Scientist: The target is an acyl-CoA thioesterase from an Actinomycetota bacterium, possibly just one domain: MRWSDMDALGHVHNAAFLNYFELARAQLVFSALRLPGDYGIGLVVRRHEIDYVRQLIYRPTPVAVETSVAAVGRTSLTLTGWVGEPDEDIRYATITTVLVAVDPSAGAAVGIPDPIREALLADSGEN

The starting binder is a nanobody: QVQLQESGGGLVQAGGSLRLSCATSTHISDINGMAWFRQAPGKEREFVAVLVIEIDKTDYANSVKNRFTISRDNAKNTVYLQMNSLKPEDTAVYYCAATLLYGFYGSERLYNNWGQGTQVTVSS

Folding the sequences together gives this model.
Amino acid sequence: MRWSDMDALGHVHNAAFLNYFELARAQLVFSALRLPGDYGIGLVVRRHEIDYVRQLIYRPTPVAVETSVAAVGRTSLTLTGWVGEPDEDIRYATITTVLVAVDPSAGAAVGIPDPIREALLADSGEN
Amino acid sequence: QVQLQESGGGLVQAGGSLRLSCATSTHISDINGMAWFRQAPGKEREFVAVLVIEIDKTDYANSVKNRFTISRDNAKNTVYLQMNSLKPEDTAVYYCAATLLYGFYGSERLYNNWGQGTQVTVSS
């Protein structure tokens, strides 16, 4: 955790949870999309839905952040995730994020190619 | 729009070293991926290296692994490509590129922002 993550009462700022989820999301996508080939698509966040379940007090020890693929639509990818305790069933925040596949040059939504769909679903099922 | 400016190219003998720089017009923290591509005469442009900024992860083309290192200096809004043990096959125009998207960072199509290129020539 960073000192800038705290509010005036020593609680982790709600905005800081978005940074935690972003790091986990970036890692998931980086790992899943190490396929050979040029598919010509990018992924961009369309929407977040966040529930702040429990306040997190700043501490030097790490929290757990997990993100997984919930669904892969024709042009969209839905991720779910949570911030919580590594070894306990305690959650501080949960998130649902929708990303859209786009043509990087035009910005228009495009279909997710089958190899990419398979790679994303493999991370959700077998990892 | 992100503007990119490469520098550091030149002529070097095989086995030598060069460091390329890519200065950006925006804070590096606003960029998701910074990559180097190269194009030799008569060949298609090919991926060299990428730095995924947010997670500080790197990846390299097999042909340059263990010889090239991509790095950054946030204070200068600059990404570097350190090229060691250069071979004549490394002769090319080297391009810096940036993307704000998640995706296949080795695909040139992911990148909407490109520099003008800098020539690297490795003599035998």
């Amino acid at each position: 955790m960073r000192w800038s993550d705290m509010d005036a009462l020593g609680h982790v700022h709600n905005a800081a949870f978005l940074n935690y989820f972003e790091l986990a999301r970036a890692q998931l996508v980086f790992s899943a999309l190490r396929l050979p080939g040029d598919y010509g698509i990018g992924l961009v966040v369309r929407r977040h839905e966040i529930d702040y379940v429990r306040q997190l007090i700043y501490r030097p020890t790490p929290v757990a952040v997990e993100t997984s693929v919930a669904a892969v639509g024709r042009t969209s990818l839905t991720l779910t995730g949570w911030v919580g305790e590594p070894d306990e069933d305690i959650r501080y925040a949960t998130i649902t994020t929708v990303l859209v596949a786009v043509d990087p040059s035009a910005g228009a939504a495009v279909g997710i190619p089958d190899p990419i769909r398979e790679a994303l679903l493999a991370d959700s099922g077998e990892n | 729009q992100v503007q990119l400016q490469e520098s550091g190219g030149g002529l070097v003998q095989a086995g030598g070293s060069l460091r390329l720089s890519c200065a950006t017009s925006t804070h590096i923290s606003d960029i998701n991926g910074m990559a180097w591509f190269r194009q030799a005469p008569g060949k298609e442009r090919e991926f060299v290296a990428v730095l995924v900024i947010e997670i500080d992860k790197t990846d390299y083309a097999n042909s340059v692994k263990n010889r090239f290192t991509i790095s950054r200096d946030n204070a200068k809004n600059t990404v570097y490509l350190q090229m060691n043990s250069l071979k004549p096959e490394d002769t090319a125009v080297y391009y810096c590129a940036a993307t704000l998207l998640y995706g296949f960072y080795g695909s040139e199509r992911l990148y909407n922002n490109w520099g003008q290129g800098t020539q690297v020539t490795v003599s035998s």

Where do they meet?

Colleague: The binder's CDR2 and CDR3 loops cover a helical stretch of the target from Glu22 to Arg34, the following loop around Asp38, and strands carrying Leu43 and Leu99. Numbering is sequential along each chain, not an antibody scheme. Every structure and outcome here is a model's prediction rather than a laboratory measurement.

Scientist: Call the best design so far the parent. Does Leu101→Gly in the binder sacrifice binding strength?

Colleague: Yes, predicted strength is sacrificed. This CDR3 leucine rests against the target's Gly42, Val44, Val102 and Pro104. Glycine, with no side chain, keeps no lasting contact, so the loss probably comes from uncovering that hydrophobic patch.

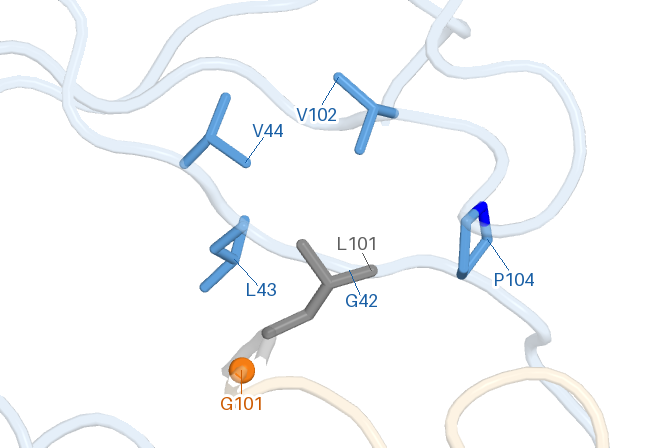
Leu101→Gly, with the old side chain in gray, the new residue in orange, and target residues including Val44, Val102 and Pro104 in blue. Dashes in these pictures mark polar contacts in a single prediction; the text goes by what most predictions agree on, which may be fewer bonds.

Scientist: Which direction does binding move with Tyr102→Lys + Gly103→Asp + Phe104→Ile?

Colleague: Downward, in the prediction. In CDR3, Tyr102 hydrogen-bonds to target Arg25, pairs backbones with Leu43, and nestles among Ala26, Val29 and Leu99. Lys102 and Asp103 instead form salt bridges with target Glu22 and Arg25, respectively, while Ile104 loses most of phenylalanine's packing and the pose shifts. The charge pairs apparently cannot compensate, though no single edit can be blamed.

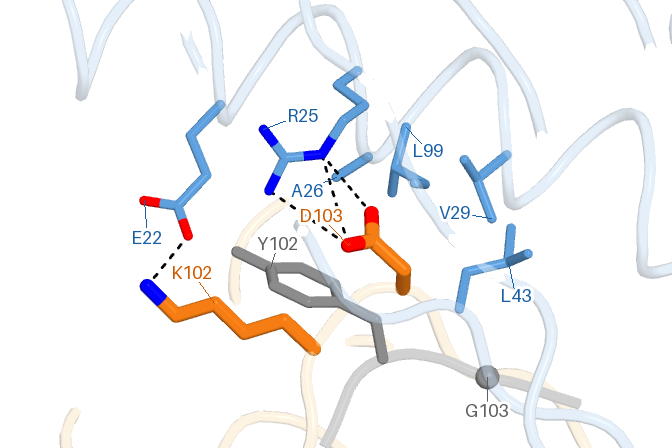
Tyr102→Lys + Gly103→Asp near target Glu22, Arg25 and Leu43, with the old binder laid onto the new pose.

Scientist: Is binding better after Leu110→Val, or not?

Colleague: Not better; it is predicted to be worse. CDR3's Leu110 only grazes target Ile41, Gly42 and Pro104. The shorter valine no longer reaches Gly42, and binder Leu101 loses its packing against target Val102, so Leu110 may help support the loop.

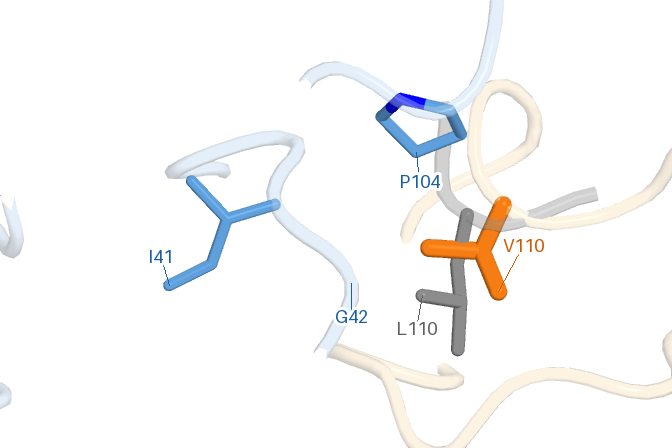
Leu110→Val beside target Ile41, Gly42 and Pro104.

Scientist: Good or bad for binding: Leu110→Gln?

Colleague: Bad, as modelled. Glutamine keeps leucine's light contacts, and binder Phe104 even gains packing against target Ile41. The contacts don't explain this result; perhaps both leucine's shape and its nonpolar character matter.

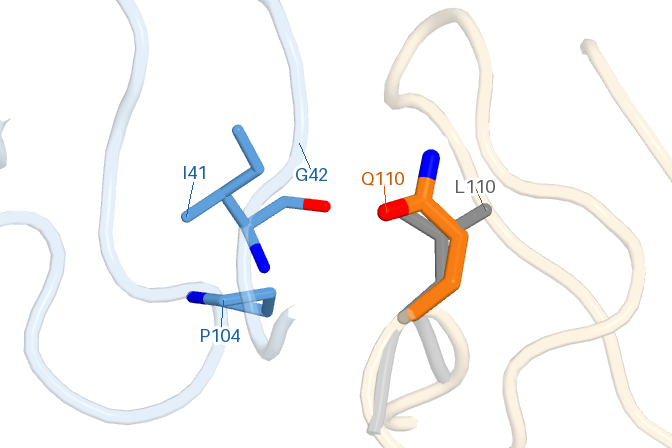
Leu110→Gln beside target Ile41, Gly42 and Pro104.

Scientist: Following Phe104→Tyr, how does the variant compare with the parent?

Colleague: It is predicted to bind better, and becomes the parent. Phenylalanine lies against target Leu33, Leu35, Tyr39 and Ile116, whereas tyrosine settles on Gly37 and Asp38. Its hydroxyl may suit that more polar stretch of loop, although no hydrogen bond from it appears.

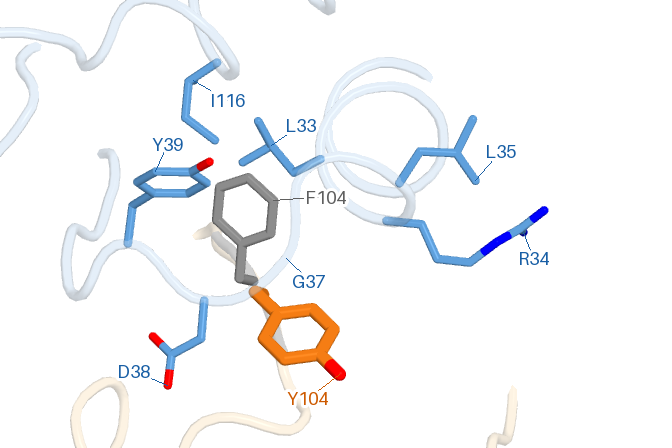
Phe104→Tyr among target Leu33, Leu35, Gly37, Asp38, Tyr39 and Ile116.

Scientist: Does Tyr105→Ser sacrifice binding strength?

Colleague: Yes, a great deal of predicted strength. This CDR3 tyrosine leans on target Phe30, while little serine finds no stable partner. Binder Tyr104 also leaves target Gly37 and Asp38, suggesting that the ring at 105 helps position its neighbor. A new hydrogen bond from binder Tyr102 to target Glu22 does not make up the difference.

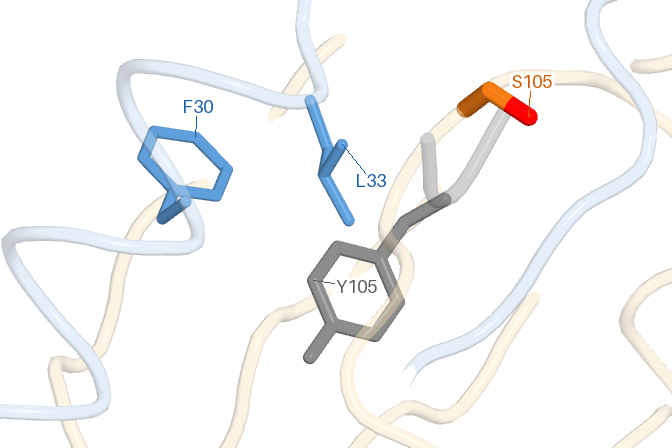
Tyr105→Ser near target Phe30 and Leu33.

Scientist: Which direction does binding move with Glu54→Ala?

Colleague: Upward, by prediction, so Ala54 joins Tyr104 in the parent. In CDR2, Glu54 presses against target Glu22 and Leu23, bringing two negative charges together. Alanine merely brushes that surface. Relieving the repulsion is probably worth more than the lost packing.

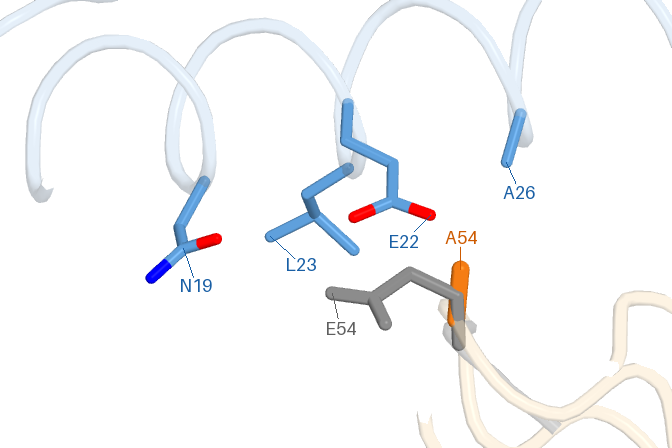
Glu54→Ala facing target Glu22, Leu23 and Ala26.

Scientist: Is binding better after Gly103→Glu + Tyr105→Ile + Ser107→Gly, or not?

Colleague: No, computed binding is far worse. Glu103 forms a salt bridge with target Arg25 and a backbone hydrogen bond with Leu43. But Ile105 misses target Phe30, and Gly107 trades serine's hydrogen bond to target Asp38 for a backbone one to Gly37. The pose shifts, and binder Leu101 loses most of its packing. These CDR3 edits' separate effects are unresolved.

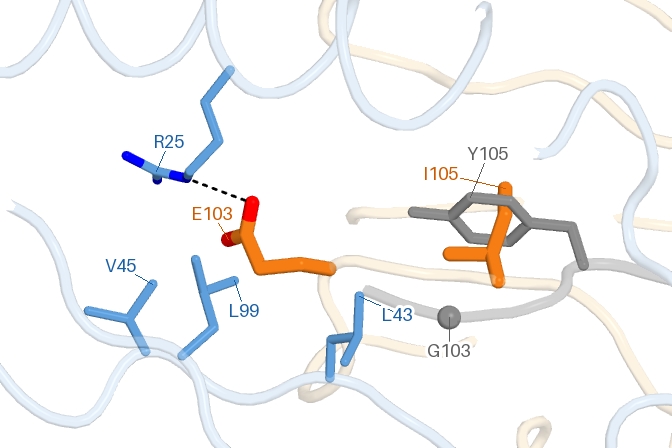
Gly103→Glu + Tyr105→Ile with target Arg25, Leu43, Val45 and Leu99, the old binder laid onto the new pose.

Scientist: Good or bad for binding: Ile55→Ser + Asp59→Trp + Tyr102→Arg?

Colleague: Very bad, in the prediction. In the parent's CDR2, Ile55 fits against target Leu23, Ala26, Gln27 and Phe30, and Asp59 forms a salt bridge with target Arg34. Replacing both along with Tyr102 plausibly removes too many anchors, but the variant cannot be placed reliably, so its contacts are unknown.

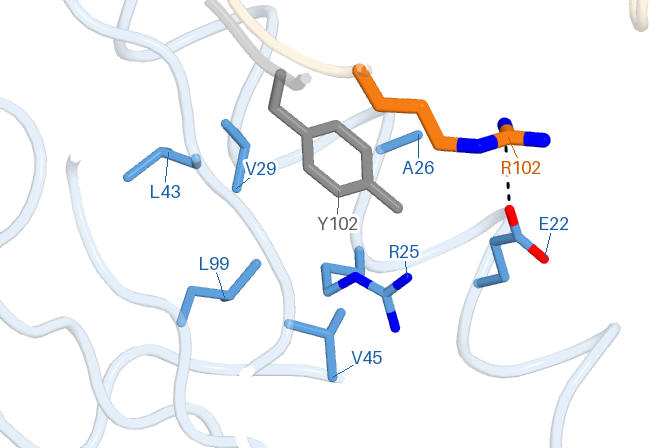
Tyr102→Arg with target Glu22, Arg25, Val29, Leu43 and Leu99.

Scientist: Following Gly103→Ala + Tyr105→Lys + Ser107→Arg, how does binding compare with the parent's?

Colleague: It is expected to be far weaker. Arg107 gains a salt bridge with target Asp38, and Ala103, like glycine, makes only glancing contacts. However, Lys105 abandons target Phe30, and binder Tyr104 loses its seat on the target loop. That resembles Tyr105→Ser, though the other edits may contribute.

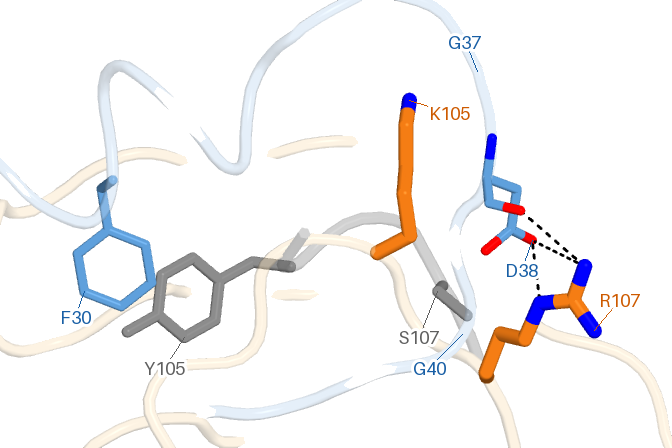
Ser107→Arg + Tyr105→Lys near target Phe30, Gly37, Asp38 and Gly40.

Scientist: Does Asp30→Ser + Asn32→Gln + Gly106→Pro sacrifice binding strength?

Colleague: No, predicted strength improves, and all three edits enter the parent. Binder positions 30 in CDR1 and 106 in CDR3 have no persistent target contact before or after, and CDR1's position 32 skims target Glu22 either way. The contacts leave the gain unexplained. Proline might stiffen CDR3, but no variant isolates it.

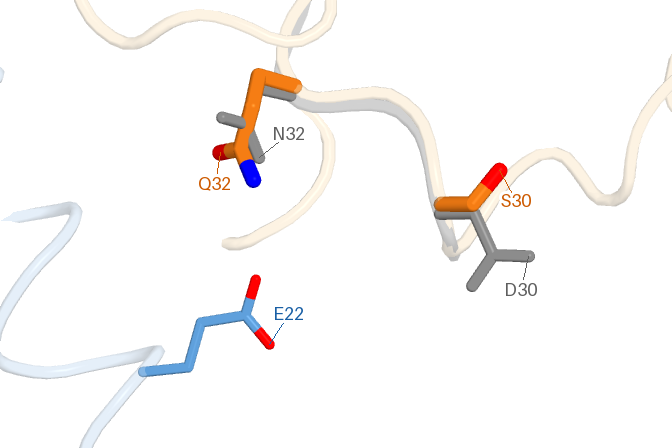
Asn32→Gln + Asp30→Ser with target Glu22.

Scientist: Which direction does binding move with Asn112→Asp?

Colleague: Nowhere much; the prediction stays about flat, and the parent keeps Asn112. Either residue at this CDR3 position only just reaches target Pro104. Elsewhere, binder Arg109 gains packing against target Gly40, while binder Ser107 loses its packing against target Asp38.

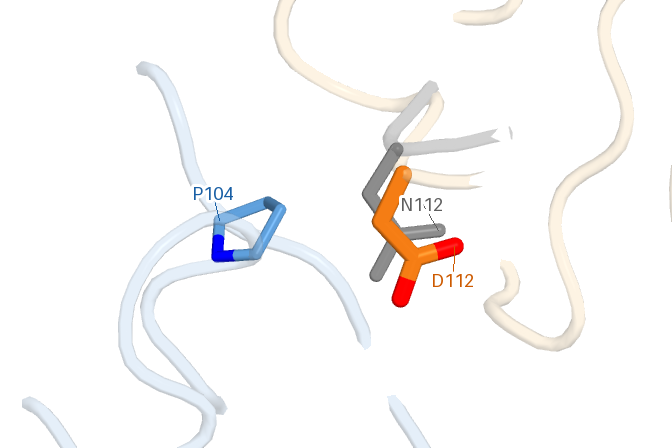
Asn112→Asp near target Pro104.

Scientist: Is binding better after Leu101→Phe + Tyr104→Ser + Arg109→Tyr, or not?

Colleague: No, it is modelled as worse. Phe101 covers the same patch as leucine, but Ser104 gives up target Gly37 and Asp38. Further along CDR3, Tyr109 replaces arginine's salt bridge to target Asp38 with simple packing. A looser hold on that loop is a plausible cause, although phenylalanine is not shown to be harmless.

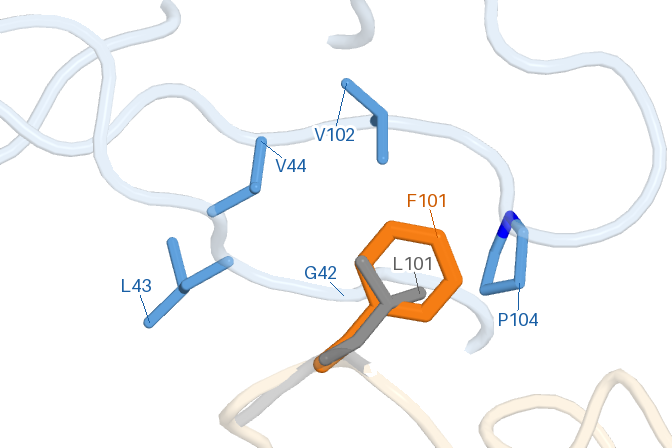
Leu101→Phe against target Gly42, Val44, Val102 and Pro104.

Scientist: Good or bad for binding: Tyr105→Ile + Arg109→Thr + Leu110→Ser?

Colleague: Bad, by a large predicted margin. The variant removes the ring that meets target Phe30, the charge that pairs with target Asp38, and a leucine already sensitive to replacement. No dependable pose emerges, so there are no new contacts to interpret.

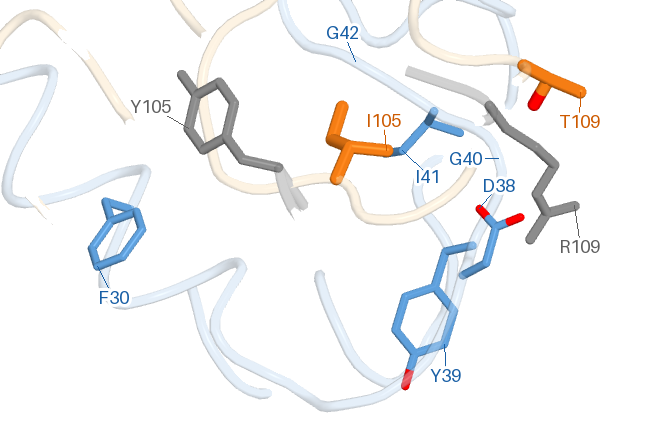
Arg109→Thr + Tyr105→Ile with target Phe30 and the stretch from Asp38 to Gly42.

Scientist: Following Tyr105→Ser on the current parent, how does binding compare?

Colleague: It is again predicted to be far worse. Serine loses target Phe30, binder Tyr104 slips off target Gly37, and binder Ser107 stops packing against target Asp38. The hydrogen bond from binder Tyr102 to target Glu22 reappears, but the intervening edits have not made Tyr105 dispensable.

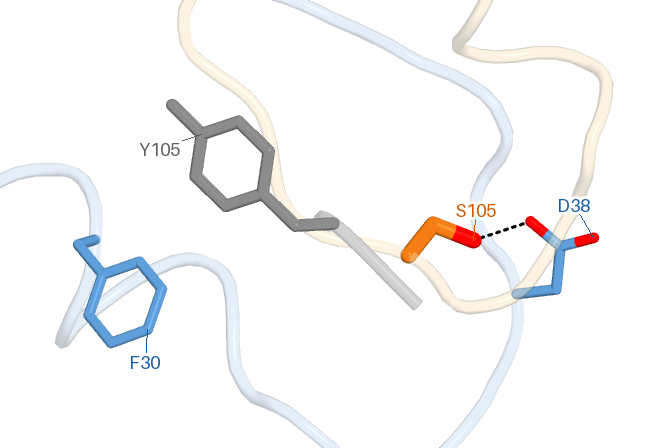
Tyr105→Ser with target Phe30 and Asp38.

Scientist: Which design is best overall?

Colleague: The one carrying Asp30→Ser + Asn32→Gln + Glu54→Ala + Phe104→Tyr + Gly106→Pro. It has a confidently modelled interface and is predicted to bind far better than the start. Its sequence is: QVQLQESGGGLVQAGGSLRLSCATSTHISSIQGMAWFRQAPGKEREFVAVLVIAIDKTDYANSVKNRFTISRDNAKNTVYLQMNSLKPEDTAVYYCAATLLYGYYPSERLYNNWGQGTQVTVSS

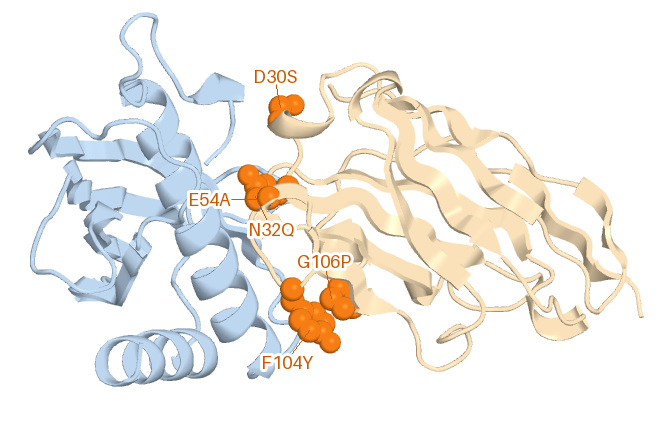
The whole final complex, with the target pale blue, the binder pale orange, and side chains that differ from the start as orange spheres.

Scientist: So what does this target want from a binder?

Colleague: The predictions favor hydrophobic and aromatic packing, supported by matched charges. Single edits make the clearest case for binder Tyr105 against target Phe30, a nonpolar side chain such as Leu101 over target Val44 and Val102, and leucine at binder position 110. Binder Val52 and Ile55 also meet target Phe30, while Tyr102 combines packing with hydrogen bonds to target Arg25 and Leu43, though none of those three is edited alone.

Around target Asp38, the favored binder offers Tyr104, a hydrogen-bonding Ser107 and a positive Arg109. It also pairs Asp59 with target Arg34 and keeps position 54 small and neutral. The predictions argue against placing an acid at 54 beside target Glu22, stripping the side chains at 101 or 105, or accepting new salt bridges at the cost of aromatic packing.